Scientist: The site on the bacterial molybdopterin synthase sulfur carrier subunit sets exposed hydrophobic side chains beside acidic loops and lysine-bearing strands. An antibody Fv has to cover the greasy parts without leaving nearby charges buried and unpaired.

The target sequence is: MPNKLKIQYFALLREQRGLDEETVETKAATAEQLYEELVQKHGFGLPTSSLKVAVNDDFADWNAPLNDGDNVVFIPPVAGG

The starting heavy and light variable domains are: VH: EVQLEQSGAELMKPGASVKISCKATGYLFPYANIEWIKQRPGHSLEWIGEIFQAFGETYYNEKVKGKVTFTADASSNTAYMQLSSLTSEDSAVYYCARSFLSVNYWGQGTTLTVSS VL: DIELTQSPATLSVTPGDSVSLSCRASQSVIKNLHWYQQKSHESPRLLIKYASKLVSGIPSRFSGSGSGTDFTLSINSVETEDFGVYFCQQRQHGTGTFGGGTKLDIK

Modelled complex:
Amino acid sequence: MPNKLKIQYFALLREQRGLDEETVETKAATAEQLYEELVQKHGFGLPTSSLKVAVNDDFADWNAPLNDGDNVVFIPPVAGG
Amino acid sequence: EVQLEQSGAELMKPGASVKISCKATGYLFPYANIEWIKQRPGHSLEWIGEIFQAFGETYYNEKVKGKVTFTADASSNTAYMQLSSLTSEDSAVYYCARSFLSVNYWGQGTTLTVSS
Amino acid sequence: DIELTQSPATLSVTPGDSVSLSCRASQSVIKNLHWYQQKSHESPRLLIKYASKLVSGIPSRFSGSGSGTDFTLSINSVETEDFGVYFCQQRQHGTGTFGGGTKLDIK
Repeated sequence: MPNKLKIQYFALLREQRGLDEETVETKAATAEQLYEELVQKHGFGLPTSSLKVAVNDDFADWNAPLNDGDNVVFIPPVAGG
Repeated sequence: EVQLEQSGAELMKPGASVKISCKATGYLFPYANIEWIKQRPGHSLEWIGEIFQAFGETYYNEKVKGKVTFTADASSNTAYMQLSSLTSEDSAVYYCARSFLSVNYWGQGTTLTVSS
Repeated sequence: DIELTQSPATLSVTPGDSVSLSCRASQSVIKNLHWYQQKSHESPRLLIKYASKLVSGIPSRFSGSGSGTDFTLSINSVETEDFGVYFCQQRQHGTGTFGGGTKLDIK
């Protein structure tokens, strides 16, 4: 069964996707697999090495497992403070 | 430990503007949000919107668009909510809170009274 | 907009009783449903996140269950400090809608 996930986008990713959030169905098992799937669908230009990912409001590793109903956030680089 | 400290109570006349502050202490993480919530007496909590200061992005409840403006000062770790064209319907306790990338924290609330 | 209906509106109990509070969403929020407690003259406090995850520092007598549209907050053996208002919140959509609240009163 594919998972239903909420995804939130910021900055360049939001601009490239054209949405600040969406719900997707996916068989991706990890955050990295999900991001790779989204790169193929939407042409995101940022590699995972330049991003952080959060799952259910906590930072996660890119190999973190995804479960149905998870909220996944891709966090692009921030401008210097 | 994060703490959110809000500015004091405000008594305002209809038509005025007010700016409520929310200062974060014990917090150095730039990715977190500050969200704002309204609570009128005898009513539930109403989400107003949020600011992600690291990205310069603001999101507003459609029902308050044009009434509310969020800003932030990174050097003082302070977020602000400005309410314009005040009416008696704006009388409420306003909370700032954070819910992203950390433990959920709420400010103590700022009571706004709009009275002629 | 997603509406959250909390029931009952008021629940009167004696300390030591166990209670269940209901939150029903007008459409599925999967598990993106969160519970808060607000005591008189205080700001809200998060108790449960993502339907069933107890927040660090919250007593274990609190628990949450449910998915989709029907959610329950349970308090096992209510203590005097538990009286107050309980709100549910969904965050499946970005607006973060709150329910109307359930007041837990001393009988």

Numbering is sequential along each chain, with no antibody scheme. How does the starting design sit?

Colleague: All the structures and binding effects here are computed, not measured. The heavy chain covers target F10, F59 and the stretch from V73 to V78, while the light chain lies across target K4, K6, E21 and the loop around D57. Each mutant is compared with the template, the best design so far, beginning with this one.

Scientist: Does the antibody bind better with heavy F52H and light Y50W?

Colleague: No, it is predicted to bind far worse. In the template, heavy F52 rests on target F10, while light Y50 lies against target N56, D57 and N71 and hydrogen-bonds to D57. Histidine is more polar than phenylalanine, and tryptophan is bulkier than tyrosine and lacks its hydroxyl. The mutant has no reliable pose, so either could be responsible.

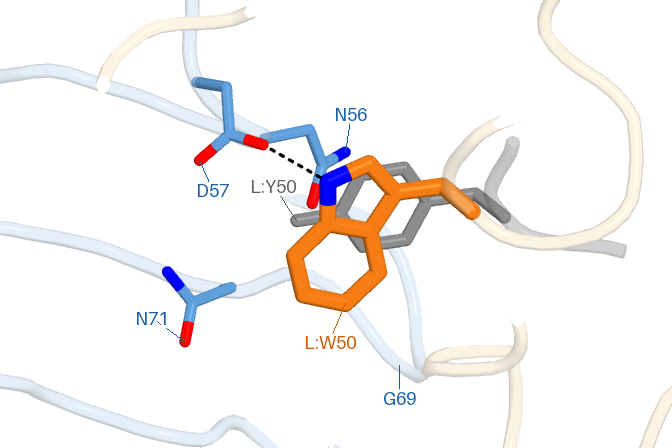
Light Y50W near target N56, D57, G69 and N71, with the old side chain gray, the new one orange and target residues blue. Here and below, any dashes link polar atoms that lie close in one sampled model; the text goes by what most predictions agree on, which may be fewer bonds.

Scientist: What happens to binding with heavy F100L and light G94A?

Colleague: It probably deteriorates sharply. Heavy F100, in CDR-H3, covers target V73 and I75, and the backbone of light G94 hydrogen-bonds to target E21. Leucine may cover that hydrophobic patch less fully than a ring, but with a paired change and no dependable structure, that is conjecture.

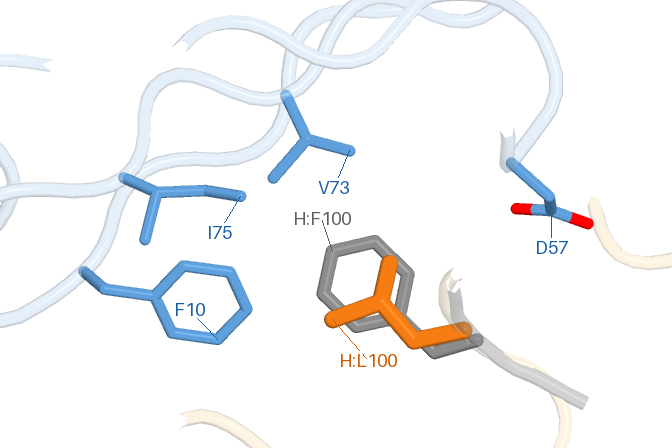
Heavy F100L beside target F10, D57, V73 and I75.

Scientist: Does binding go down after heavy F52Y, E57N and L101T?

Colleague: Yes, the prediction goes down. Heavy E57 forms a salt bridge with target R14 and a hydrogen bond to the backbone of target A11. Heavy L101 touches target F59 and pairs backbone to backbone with target D57. The mutant gives up a charge, shrinks a hydrophobic side chain and adds a hydroxyl near target F10. Its placement is too uncertain to say which matters.

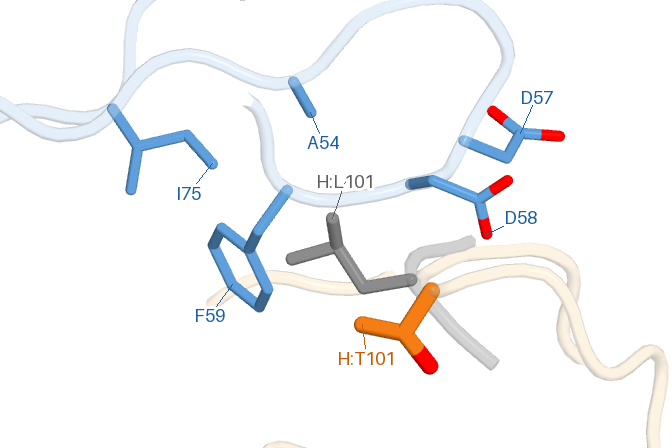
Heavy L101T with target A54, D57, D58, F59 and I75.

Scientist: Is binding better with heavy F55I, light N32V and light G94N?

Colleague: No, far worse in the prediction, with no trustworthy pose. Heavy F55, in CDR-H2, spans target F10, I75, P76 and V78, a surface that branched isoleucine may fit poorly. But light N32, which grazes target K6 and N71, also loses its polar amide, and light 94 gains a side chain near target E21.

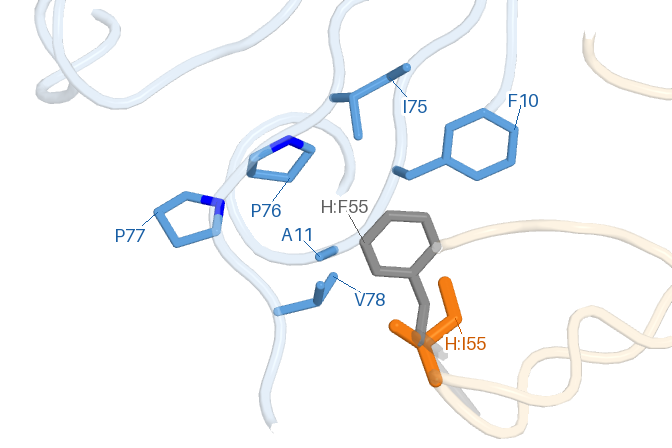
Heavy F55I among target F10, A11, I75, P76, P77 and V78.

Scientist: What does light Y50A do on its own?

Colleague: Binding probably falls steeply, and the complex no longer settles into a clear arrangement. Alanine can supply neither the ring against target N56, D57 and N71 nor the hydrogen bond to D57. This isolates the CDR-L2 tyrosine as important, though it doesn't separate ring from hydroxyl.

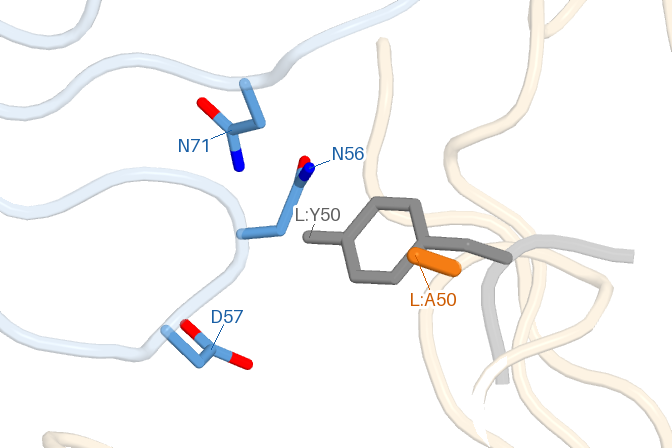
Light Y50A opposite target N56, D57 and N71.

Scientist: Does binding drop with heavy F55Y and light G94S?

Colleague: No, it is predicted to rise instead. Heavy Y55 keeps a ring on target F10 and P76, reaches A11 and adds a hydrogen bond to the P76 backbone. Light S94 only brushes target E21, where glycine made a backbone hydrogen bond. The new hydroxyl on heavy 55 is the more plausible source of the gain, though it isn't isolated. Both substitutions enter the template.

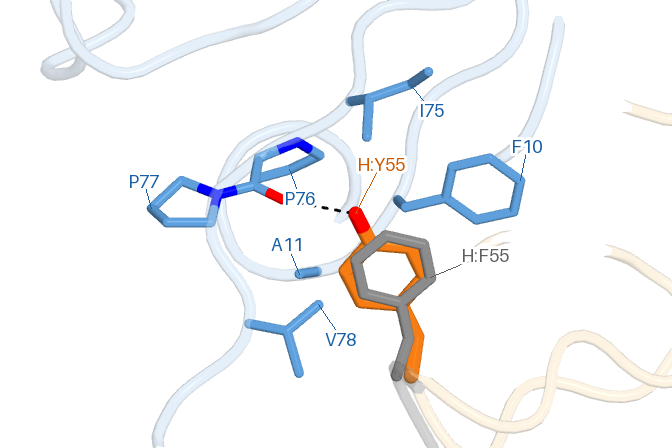
Heavy F55Y among target F10, A11, I75, P76, P77 and V78.

Scientist: Does it bind better with heavy F52I and light S94N?

Colleague: No, the modelled binding is worse. Neither new side chain keeps a lasting contact, and the pose shifts. Heavy Y55 leaves target F10 and A11, while heavy F29 and Y31 move onto F10. That suggests the heavy F52 ring helps position its loop, although the light substitution may contribute. The template stays.

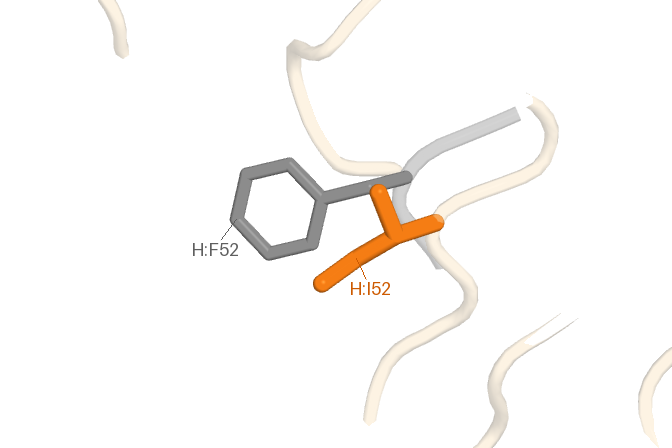
Heavy F52I, with the old binder laid onto the new pose and no target residue close enough to draw.

Scientist: What happens with light I30L?

Colleague: Binding probably improves. This CDR-L1 residue touches target K4 and G69 both before and after, so its own contacts don't explain the gain. Elsewhere, heavy S102 picks up hydrogen bonds to target D58 and the D57 backbone. Moving the side-chain branch outward may let the whole Fv seat differently. Light L30 is carried forward.

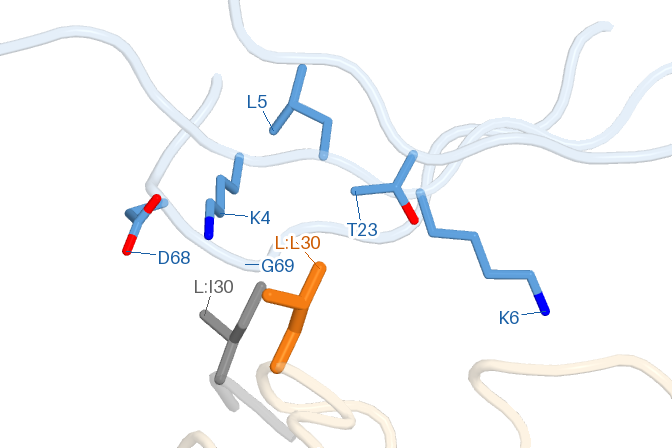
Light I30L near target K4, L5, K6, T23, D68 and G69.

Scientist: Does binding weaken with heavy P30V, heavy F52P and light Y50N?

Colleague: Yes, it is expected to weaken greatly, and no credible pose emerges. Heavy P30 only skims target V78, but the other substitutions remove the rings facing target F10 and D57. Proline also constrains the CDR-H2 backbone. Given the alanine result, losing light Y50 might suffice.

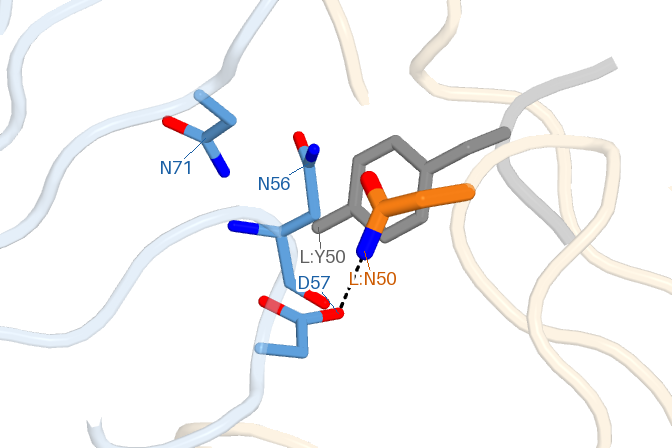
Light Y50N facing target N56, D57 and N71.

Scientist: Is binding better with heavy P30N and light Y50L?

Colleague: No, it is predicted to be worse. Light L50 still touches target N56 but loses N71 and D57, hydrogen bond included. Heavy S102 also loses hydrogen bonds to that acidic loop, and heavy N30 makes no regular contact. Hydrophobic bulk alone seems a poor replacement for tyrosine on this polar surface, though the heavy substitution can't be cleared.

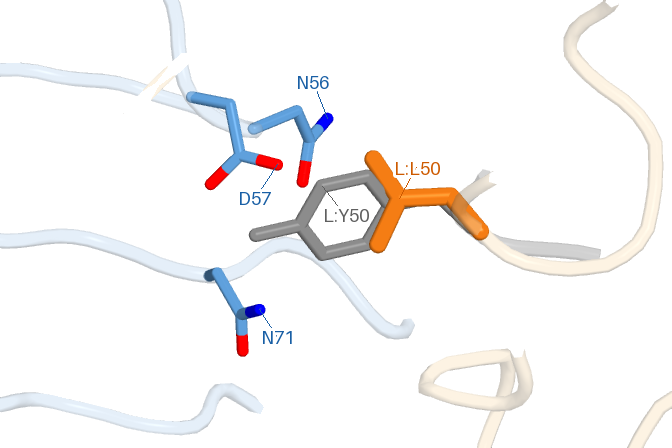
Light Y50L next to target N56, D57 and N71.

Scientist: How does binding respond to heavy A54T and L101M?

Colleague: It probably deteriorates. Heavy T54 touches target V78, as alanine does. Heavy L101 sits on target D57, F59 and I75 in this template. Methionine keeps D57 and F59, adds target A54 and D58 and makes a backbone hydrogen bond to D57, but leaves I75. Wider contact need not mean better fit. Losing I75, or ordering a flexible side chain, could be the cost, as could the threonine.

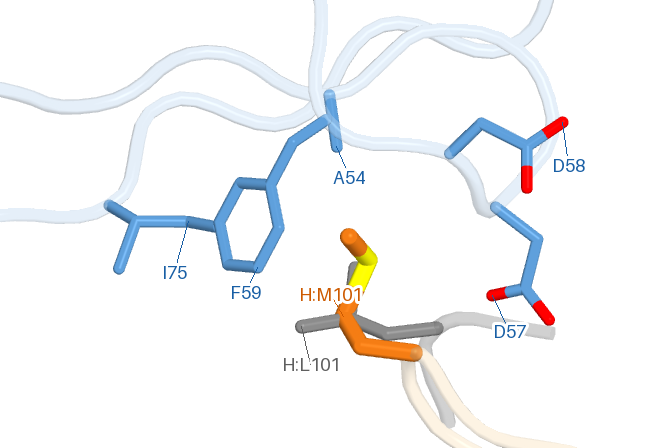
Heavy L101M with target A54, D57, D58, F59 and I75.

Scientist: Does binding go down with heavy Y55M?

Colleague: Yes, a long way in the prediction. Methionine retains target F10 but loses A11, P76 and V78, along with the hydrogen bond to the P76 backbone. Farther off, heavy E57 stops packing against target R14, heavy Y59 leaves target D20, and light S94 loses a backbone hydrogen bond that it makes to target E21 in this template. I infer that a rigid ring here steadies the surrounding interface, which fits the isoleucine mutant too.

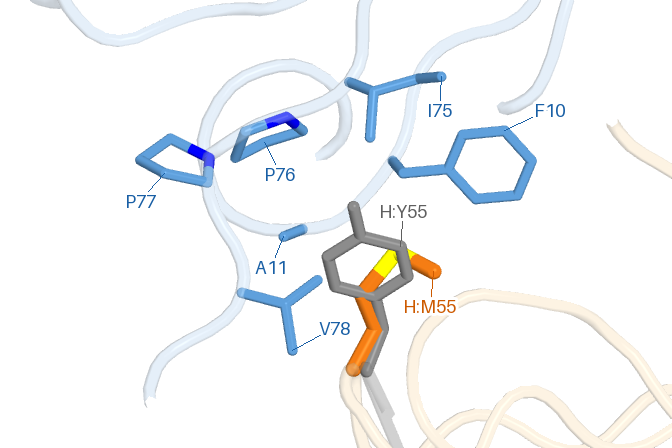
Heavy Y55M among target F10, A11, I75, P76, P77 and V78.

Scientist: Does the antibody bind better with light L30Y?

Colleague: No, it is computed to bind far worse. Tyrosine keeps target K4 but trades G69 for T23, and heavy F100 loses a contact with target F10. The ring may be too large to sit where leucine and isoleucine do, disturbing the fit well beyond its own loop.

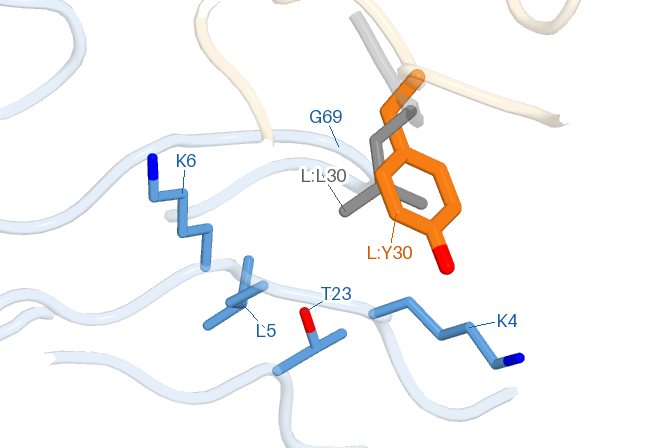
Light L30Y near target K4, L5, K6, T23 and G69.

Scientist: What happens with heavy V103P, light Q92M and light G96S?

Colleague: Binding probably improves. Light M92, in CDR-L3, keeps the backbone hydrogen bond to target K6 and packs against target T23, where glutamine made a hydrogen bond. Heavy 103 and light 96 have no persistent target contact before or after, and heavy S102 loses a hydrogen bond to the target D57 backbone. Proline and serine might stiffen their loops, but the contacts don't identify a cause. All three join the template.

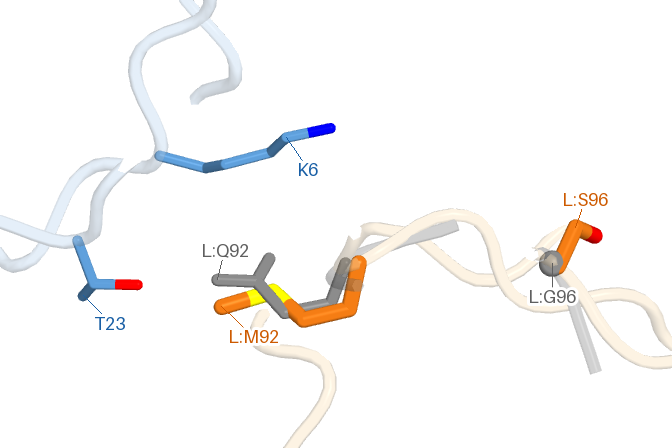
Light Q92M and G96S, with target K6 and T23.

Scientist: Does binding fall with heavy P30I and light H93N?

Colleague: No, it is predicted to stay level. Light H93 hydrogen-bonds to target E21, whereas asparagine only grazes E21 and K6. Heavy I30 comes just within reach of target V78, while heavy A54 and Y55 slip off it. These changes may be minor or may offset one another. Neither substitution is kept.

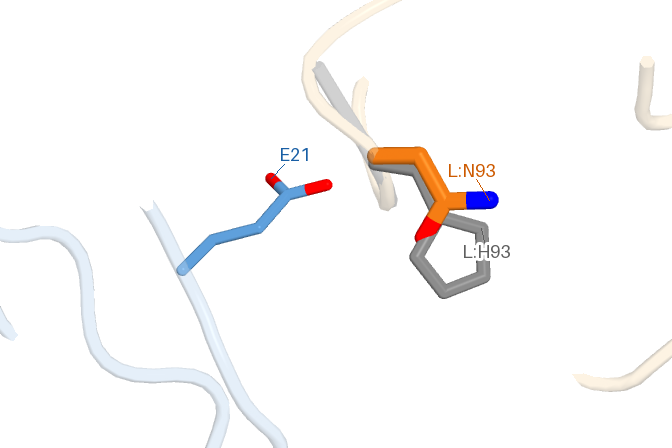
Light H93N beside target E21.

Scientist: Is binding better with light V55L and T95Q?

Colleague: Yes, the predicted binding is better. Neither position holds a contact with the target, before or after, so any effect is presumably indirect. Light L30 and N32 now pack against target K6, and N32 hydrogen-bonds to it. Meanwhile light M92 loses its backbone hydrogen bond to K6, and heavy A54 leaves target V78. The light loops may be settling differently around that lysine. Both substitutions go into the template.

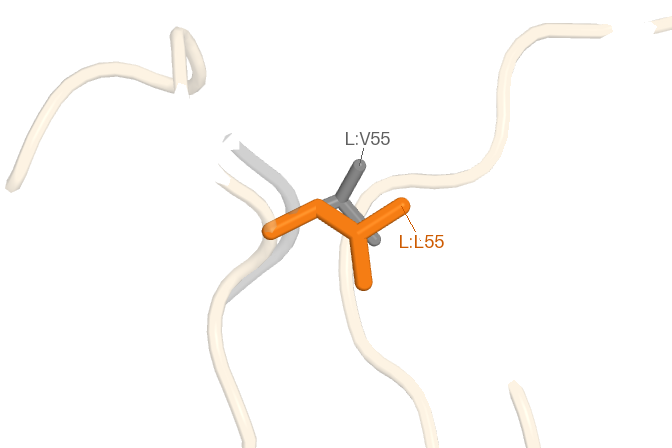
Light V55L, with no target residue near enough to be drawn.

Scientist: What becomes of binding with heavy F29Y, heavy N104A and light H93Q?

Colleague: It probably stays level. Heavy 29 rests on target F59 with either ring, and heavy 104 has no stable contact either way. Light 93 now hydrogen-bonds to target E21 through its backbone, which glutamine does equally well. With those contacts preserved, little change makes sense, and the template stands.

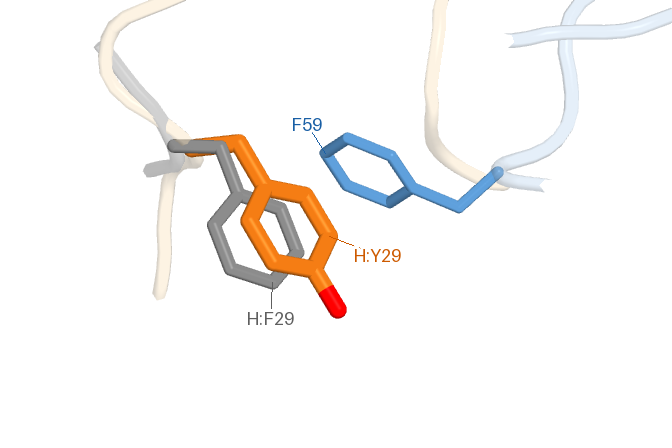
Heavy F29Y against target F59.

Scientist: Which design is best overall?

Colleague: The one carrying heavy F55Y and V103P with light I30L, V55L, Q92M, G94S, T95Q and G96S. It is predicted to bind far better than the start, and its interface is modelled with confidence.

Its sequences are: VH: EVQLEQSGAELMKPGASVKISCKATGYLFPYANIEWIKQRPGHSLEWIGEIFQAYGETYYNEKVKGKVTFTADASSNTAYMQLSSLTSEDSAVYYCARSFLSPNYWGQGTTLTVSS VL: DIELTQSPATLSVTPGDSVSLSCRASQSVLKNLHWYQQKSHESPRLLIKYASKLLSGIPSRFSGSGSGTDFTLSINSVETEDFGVYFCQQRMHSQSTFGGGTKLDIK

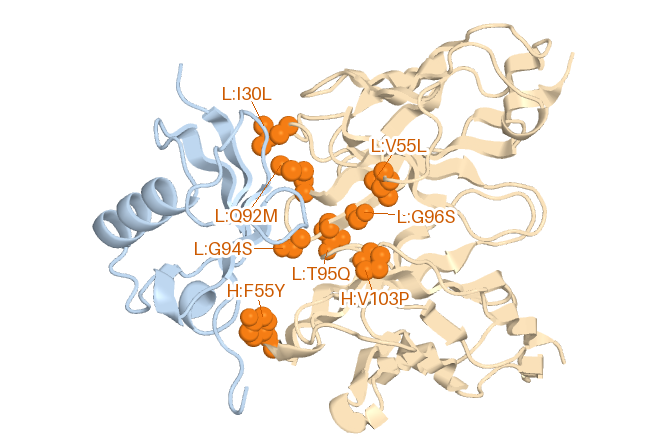
The whole final complex, target pale blue and binder pale orange, with side chains that differ from the start as orange spheres.

Scientist: So what does this target want from a binder?

Colleague: The predictions most clearly favor tyrosine at light 50, hydrogen-bonding to target D57 and N71, and a ring at heavy 55, preferably tyrosine reaching the target P76 backbone. At light 30 they favor leucine, which ends up along target K4, L5 and K6.

They also support keeping heavy F52 on target F10, heavy F100 on target V73 and I75, heavy L101 on target F59, and heavy E57 paired with target R14, although those positions change only alongside others. In the final model, heavy S102 and light K49 and K53 meet target D58, while light N32 and the CDR-L3 backbone supply hydrogen bonds to target K6 and E21. Heavy 29, heavy 30 and light 93 appear more tolerant, and residues outside the contact surface may help by shaping loops.

The predictions argue against replacing light Y50, putting a nonaromatic side chain at heavy 55, or crowding light 30 with a large ring.